# A nanobody interface with an anti-sigma factor antagonist

The starting design is a 120-residue nanobody that sits against the helices and adjoining loops of an anti-sigma factor antagonist from Pseudonocardiaceae.

Starting design: EVQLVESGGGLVQPGGSLRLSCAASGFAIQFFKISWVRQAPGKGLEWIGRIETDGSVNYNPSLKSLVTISRDNSKNTLYLQMNSLRAEDTATYYCATEVYNRRTGRKEYWGQGTTVTVSS

Target: MELVITADRSDDAVIVRAKGEVDLGTVAQLTSALDAACDEASPPLAVVADLGGVTFLASSGLSALVRAHERCEDAGTPLRVIVGNRAVLRGFEVTGLDKLLDIREGE

Computed backbone of the complex, before any changes:
């Protein structure tokens, strides 16, 4: 399954948008984009990981988000994660990552 | 609910070895930094070490030769192996994790502790 990553920039954030499935075969694209976003952003800019188009998020994808979180914490940069469906949200909840990550539901 | 439960403590003779376990529930330990900490009777907390999310371990330099921290992600359990135990290793041993979320703030989760007594 294909993963499409796009980057965007607003006045307040560097945005990484993902669409498709995140697994061992596709996660490198997400990791690279999040790394680039963390490098570009500095306070007061935030990094937004917009997973609204993600239909499946494997543990490798969860690891990529934890990595981004750690990089953002080291830089003093806010990280926000947007989820677009209940199954992806549930993956964060069962692993406890909803307690670590700033997760928002998209509208 | 997040819960950490230590076990494996008890009475051991000097020179002996002991492995403590920290069973976690409500979260998957592979995604969190988790520490072992101990408190000897009447003393303050002493940090032993922390396992990082990538599996590497940072140890208190004064204890590094005596302890090994490991985890088994399939059992959601963290371990502390202690060797060549001495009377000064008598303490209550805790596992703990700290999370920071800008929306909800800093939160610490601690187990209840398991007691190790090193005595002849």
């Amino acid at each position: 399954m294909e993963l499409v990553i796009t980057a965007d920039r607003s006045d307040d954030a560097v945005i990484v948008r993902a669409k498709g499935e995140v697994d061992l075969g596709t996660v490198a694209q997400l990791t690279s984009a999040l790394d680039a976003a963390c490098d570009e952003a500095s306070p007061p800019l935030a990094v937004v990981a917009d997973l609204g188009g993600v239909t499946f998020l494997a543990s490798s994808g969860l690891s990529a988000l934890v990595r981004a979180h750690e990089r953002c914490e080291d830089a003093g940069t806010p990280l926000r994660v947007i989820v677009g469906n209940r199954a992806v949200l549930r993956g964060f909840e069962v692993t406890g990552l909803d307690k670590l990550l700033d997760i928002r539901e998209g509208e | 609910e997040v819960q950490l439960v230590e076990s494996g403590g008890g009475l051991v003779q000097p020179g002996g070895s002991l492995r403590l376990s920290c069973a976690a529930s409500g979260f998957a330990i592979q995604f969190f930094k988790i520490s072992w900490v101990r408190q000897a009777p009447g003393k303050g907390l002493e940090w032993i070490g922390r396992i990082e999310t990538d599996g590497s371990v940072n140890y208190n330099p004064s204890l590094k030769s005596l302890v090994t921290i490991s985890r088994d992600n399939s059992k959601n359990t963290l371990y502390l192996q202690m060797n060549s135990l001495r009377a000064e290793d008598t303490a209550t041993y805790y596992c703990a994790t700290e999370v920071y979320n800008r929306r909800t703030g800093r939160k610490e989760y601690w187990g209840q502790g398991t007691t190790v007594t090193v005595s002849s």

All structures and effects on binding are computational predictions, not measurements. Residues are numbered sequentially along each chain, without an antibody numbering scheme.

In the binder's CDR1, Ala28, Phe31 and Phe32 cover a largely nonpolar patch that includes target Leu62, Val66, Thr95 and Leu97. Thr53 of CDR2 meets target Val66 and Glu70, and framework Val2 rests on target Lys99. CDR3 reaches target Glu73, Gly76, Pro78, Leu100 and Leu101.

## The CDR1 and CDR3 contact surfaces

The first variant combines Ala28Phe and Tyr100Asn. Ala28 lies against target Thr95, their backbones hydrogen bonded, while Tyr100 in CDR3 rests on target Glu73. Benchmarked against the starting design, the variant ranks higher for predicted binding and becomes the reference, the design on which further edits are made.

Phe28 keeps the backbone bond and extends to target Val94. Asn100 makes little contact, but binder Asn101 gains a hydrogen bond to the backbone of target Lys99. The ring may help by covering more nonpolar surface, although the edits cannot be separated.

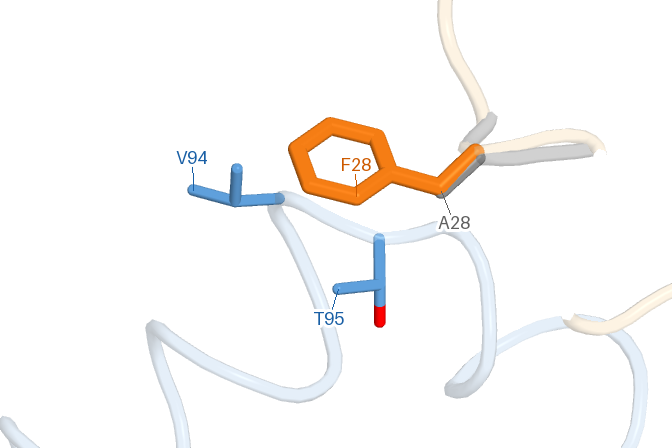
Ala28Phe beside target Val94 and Thr95, with the old side chain gray, the new one orange and target residues blue. Each close-up shows one of several predicted models, with close polar atoms joined by dashes; the text counts only contacts that most of the models share.

Gly26Ile and Phe27Arg alter CDR1 residues that only graze the target, Gly26 at target Gly96 and Phe27 at target Thr95 and Gly96. With both in place, the binder is predicted to fall far short of the reference. It cannot be placed reliably, so contacts offer no explanation. Losing glycine's flexibility or introducing a charge might distort the loop.

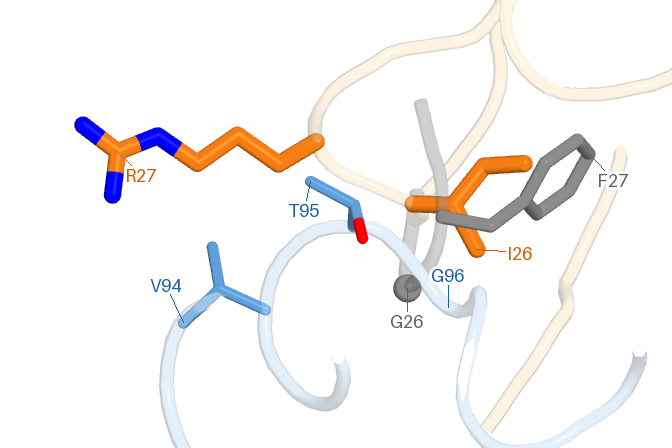
Gly26Ile and Phe27Arg laid onto the earlier design's pose, near target Val94, Thr95 and Gly96.

Phe31Tyr, Asn100Gly and Asn101Thr span both loops. Phe31 sits among target Leu62, Ser63, Val66, Thr95 and Leu97, and Asn100 brushes target His69, Glu73 and Leu100. Asn101 contacts target Lys99 and Leu100 and hydrogen bonds to the target backbone at Lys99 and Leu101. In the computational screen, these edits are predicted to weaken binding greatly.

Tyr31 loses target Ser63, and Thr101 lacks asparagine's hydrogen bonds. Binder Val99, Arg102 and Arg103 also shed contacts. A backbone bond from Gly100 to target Lys99 and a salt bridge from binder Arg106 to target Glu73 apparently cannot compensate for the rearranged CDR3 or the added hydroxyl in a nonpolar site.

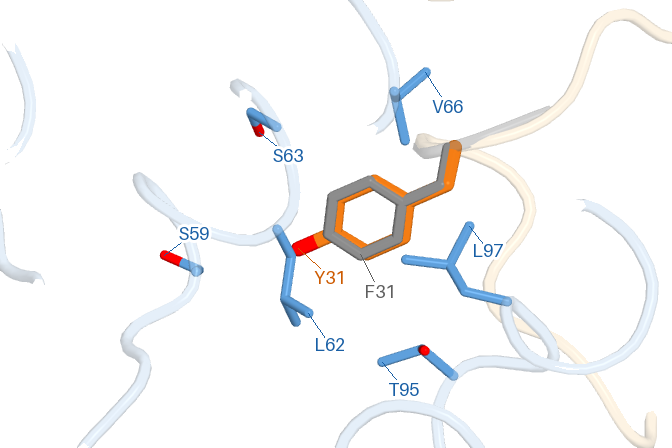
Phe31Tyr among target Ser59, Leu62, Ser63, Val66, Thr95 and Leu97.

Phe28Leu and Asn100Tyr replace the ring on target Val94 and Thr95 and the asparagine loosely adjoining target Glu73. The expectation is that this pair binds much more weakly than the reference.

The binder shifts, and Leu28 misses target Val94. Tyr100 lies along target Leu100, Leu101 and Asp102, with a backbone bond to target Lys99. Although other contacts form, Phe31 leaves target Leu62 and Ser63, and Phe32 leaves target Leu97. The loosened CDR1 packing probably outweighs the gains.

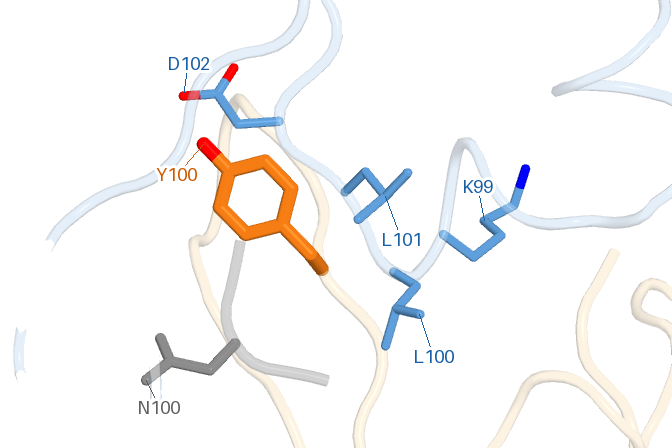
Asn100Tyr with the old binder laid onto the new pose, beside target Lys99, Leu100, Leu101 and Asp102.

Phe27Leu changes a residue at the fringe of target Thr95 and Gly96, and the accompanying Glu98Thr changes a CDR3 residue with no lasting target contact. Compared with the reference, this binder shows a gain in predicted affinity, and both edits are carried forward.

Leu27 and Thr98 remain as peripheral as their predecessors, but binder Arg102 gains a salt bridge to target Glu73. The edited residues' own contacts do not explain the gain, which may arise through loop shape.

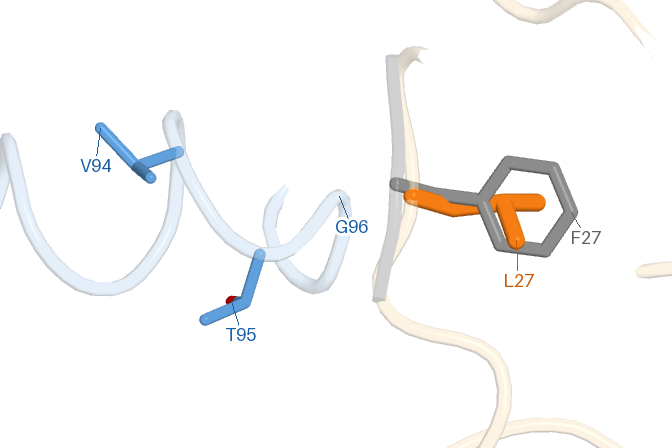
Phe27Leu near target Val94, Thr95 and Gly96.

Leu27Phe and Asn100His affect light contacts, those of Leu27 with target Thr95 and Gly96 and of Asn100 with target His69, Glu73 and Leu100. Against the updated reference, the variant ranks lower for predicted binding. Both new residues remain marginal, and His100 no longer approaches target Glu73. The result fits a preference for Leu27 or Asn100, but the contacts reveal no clear cause.

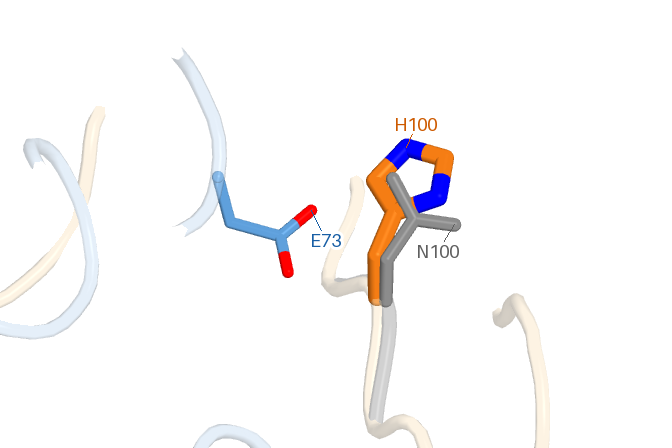
Asn100His shown with target Glu73.

## The target surface from Val94 to Arg104

Phe28Thr, Phe32Leu and Arg103Phe come together. Phe28 covers target Val94 and Thr95, and Phe32 covers target Gly96 and Leu97. Arg103 in CDR3 forms a salt bridge with target Asp102 and bonds to the backbone of target Ile103, close to the like charge of target Arg104.

So edited, the modelled binder appears to underperform the reference by a wide margin, and its position is uncertain. Removing aromatic packing and a charge pair together plausibly leaves too little to hold it.

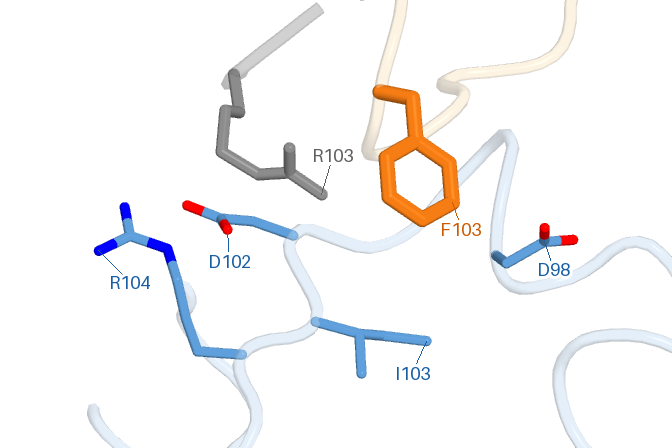
Arg103Phe laid onto the earlier design's pose, with target Asp98, Asp102, Ile103 and Arg104.

Leu27Val and Phe28Ile put beta-branched side chains where leucine skims target Thr95 and Gly96 and phenylalanine covers target Val94 and Thr95. The screen predicts weaker binding. Val27 stays peripheral, while Ile28 retains the packing and backbone bond at target Thr95 but loses target Val94. Isoleucine may be too short to cover the same surface.

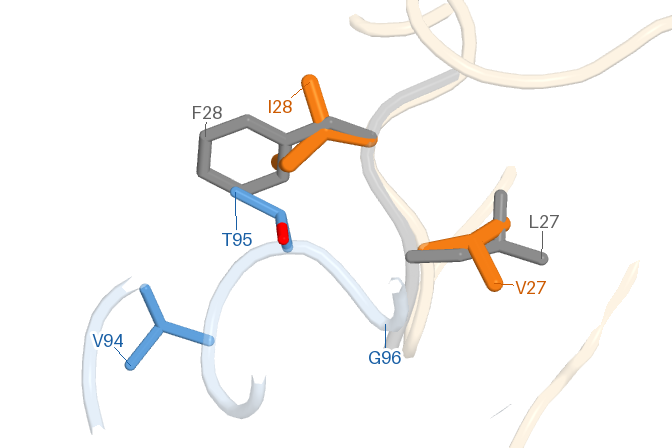
Phe28Ile and Leu27Val beside target Val94, Thr95 and Gly96.

Leu27Phe and Phe28Thr move the aromatic ring one position back, from the site on target Val94 and Thr95 to the one skirting target Thr95 and Gly96. Binding is expected to weaken. Thr28 holds target Thr95 alone, Phe27 makes only glancing contact, and binder Arg102 loses its salt bridge to target Glu73. A ring at binder position 27 seems unable to substitute for one at 28.

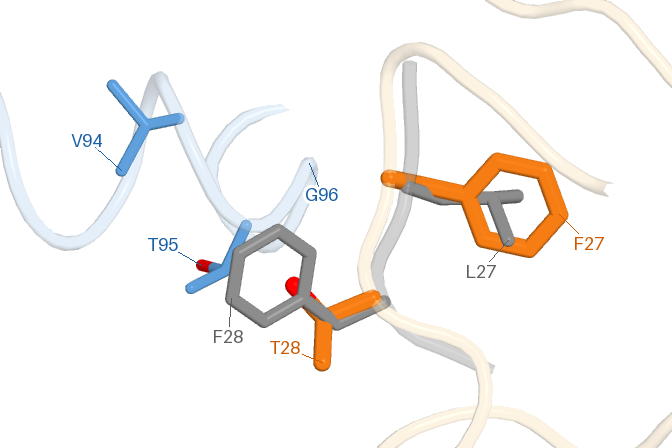
Phe28Thr and Leu27Phe beside target Val94, Thr95 and Gly96.

Phe28Asn and Val99Tyr replace the ring on target Val94 and Thr95 and the CDR3 valine on target Leu100. Relative to the reference, the variant shows a large loss of computed affinity.

Asn28 keeps the target Thr95 contacts without reaching target Val94. Tyr99 meets target Lys99 and Leu100, and binder Phe32 also reaches that leucine, but Arg102 loses its bridge to target Glu73. Reduced nonpolar cover in CDR1, extra bulk in CDR3, or both may be responsible.

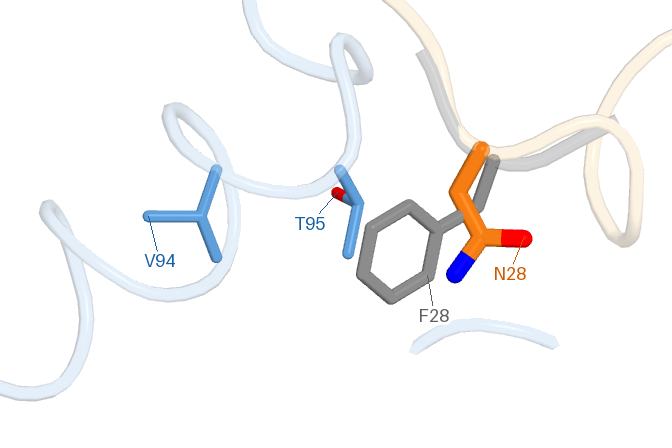
Phe28Asn next to target Val94 and Thr95.

Phe28Trp enlarges the ring on target Val94 and Thr95, while Phe32Asn exchanges the ring on target Gly96 and Leu97 for an amide. Set against the reference, the variant ranks far lower for predicted binding and has no dependable placement. Asparagine is probably a poor partner for leucine, though tryptophan could also be too large.

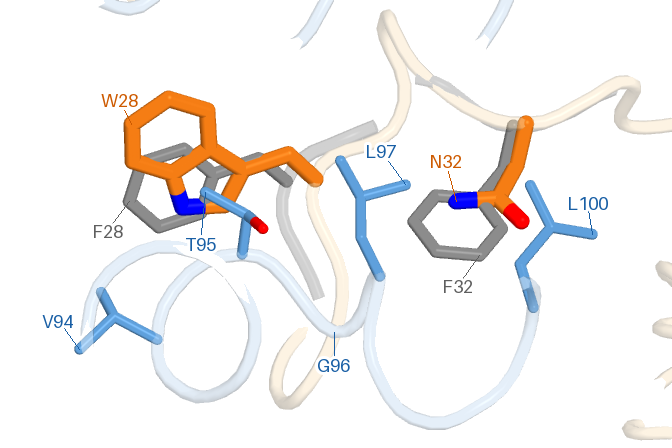
Phe28Trp and Phe32Asn with target Val94, Thr95, Gly96, Leu97 and Leu100.

Leu27Val trims the residue bordering target Thr95 and Gly96, and Arg103Glu reverses the charge paired with target Asp102 near target Arg104. With these edits, predicted binding falls well below that of the reference, a large drop.

Glu103 forms a salt bridge with target Arg104 but lies near the negative target Asp102, exchanging one repulsion for another. Binder Asn101 loses its bond to the backbone of target Asp98, and Arg102 its bridge to target Glu73, suggesting a disturbance along CDR3.

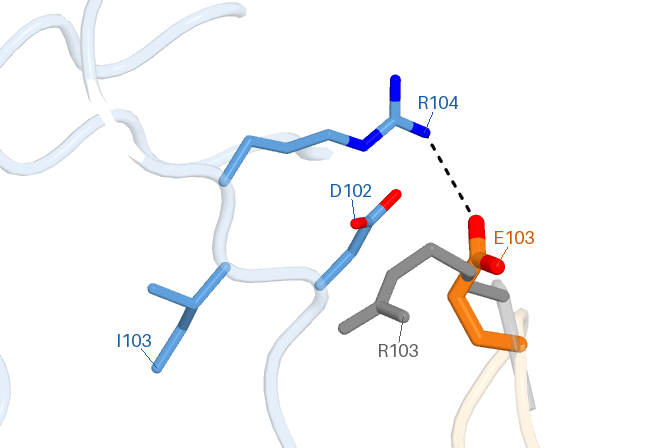
Arg103Glu beside target Asp102, Ile103 and Arg104.

Phe32Ser and Asn101Met change the ring on target Gly96 and Leu97 and the amide bonded to the target backbone at Asp98, Lys99 and Leu101. The pair is predicted to weaken binding sharply, and no trustworthy arrangement emerges. Serine offers little nonpolar surface and methionine cannot reproduce the amide's hydrogen bonds, so either could account for the loss.

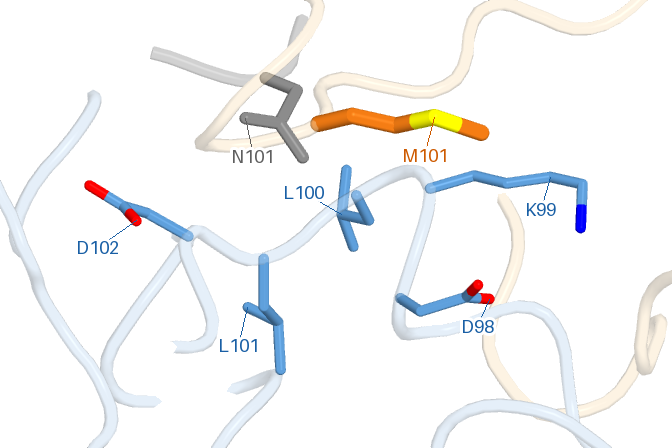
Asn101Met laid onto the earlier design's pose, along target Asp98 through Asp102.

## The target helix around Glu70 and its neighboring surfaces

Arg102Trp, Glu108Asp and Tyr109Trp all fall in CDR3. Arg102 pairs with target Glu73 and rests on target Pro78, Glu108 has no persistent contact, and Tyr109 just reaches target Lys99. The prediction is that these edits strengthen binding, and the variant becomes the reference.

Trp102 spreads over target Gly76, Thr77, Pro78 and Leu79, Trp109 settles against target Lys99, and Asp108 remains uninvolved. Binder Asn100 now hydrogen bonds to target Glu73 and, through its backbone, to target His69. Broader packing and these bonds probably outweigh the lost salt bridge and Asn101's lost bond to target Asp98 and packing on target Lys99. No single edit can be credited.

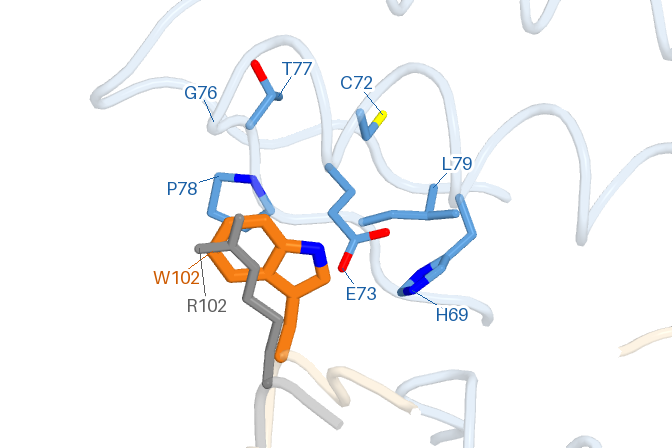
Arg102Trp with target His69, Cys72, Glu73 and Gly76 through Leu79.

Phe28Pro and Asn100Ser replace the residue on target Val94 and Thr95 and the one now bonded to target His69 and Glu73. Compared with the reference, the binder shows a steep loss of predicted affinity, and its pose is unresolved. Proline restricts the backbone and lacks an amide hydrogen, which could disrupt the bond to target Thr95, while serine may not reach target Glu73.

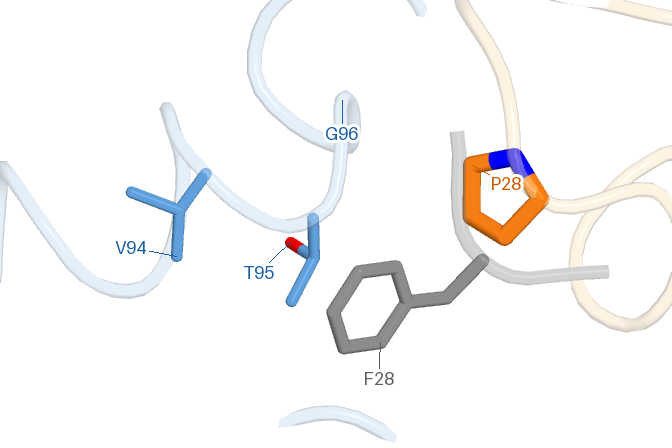
Phe28Pro near target Val94, Thr95 and Gly96.

Leu27Ile, Phe31Asn and Thr53Asp involve CDR1 and CDR2. Leu27 skims target Thr95 and Gly96, Phe31 occupies the patch around target Leu62, Val66 and Leu97, and Thr53 contacts target Val66 and hydrogen bonds to target Glu70. With these in place, the modelled binder greatly underperforms the reference and cannot be positioned with confidence. Likely causes are lost nonpolar packing and a carboxylate facing target Glu70.

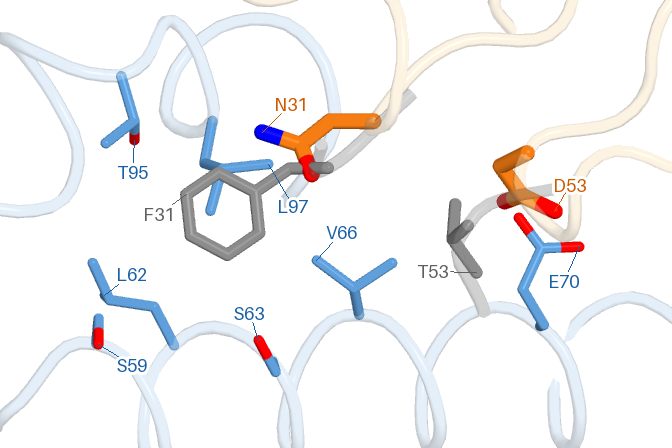
Phe31Asn and Thr53Asp with target Leu62, Ser63, Val66, Glu70, Thr95 and Leu97.

## The interface as a whole

The best design is the reference established by Arg102Trp, Glu108Asp and Tyr109Trp, which also carries Phe27Leu, Ala28Phe, Glu98Thr and Tyr100Asn. It ranks far above the start for predicted binding, and its interface is modelled with confidence.

Final design: EVQLVESGGGLVQPGGSLRLSCAASGLFIQFFKISWVRQAPGKGLEWIGRIETDGSVNYNPSLKSLVTISRDNSKNTLYLQMNSLRAEDTATYYCATTVNNWRTGRKDWWGQGTTVTVSS

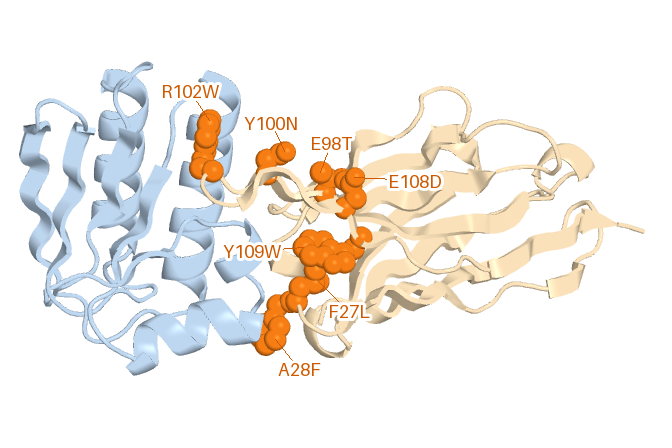
The final complex, with the target pale blue, the binder pale orange and side chains that differ from the start as orange spheres.

The predictions favor phenylalanines at binder positions 28, 31 and 32, covering target Leu62, Val66 and Val94 through Leu97. Beside them, the favored design has leucine at the peripheral position 27 and a small, neutral hydrogen bonder, Thr53, against target Val66 and Glu70.

In CDR3, they favor compact Val99 on target Leu100, Asn100 toward target His69 and Glu73, and Asn101 bonding to the target backbone. Broad tryptophan rings at binder positions 102 and 109 suit the target's Pro78 loop and Lys99 respectively, and positive Arg103 complements target Asp102.

The predictions disfavor variants that shrink the CDR1 rings at the interface or make them polar, replace the CDR3 asparagines, or put acidic residues at binder positions 53 or 103. Because every variant carries several edits, these preferences are inferred from combinations and remain unconfirmed for any single position.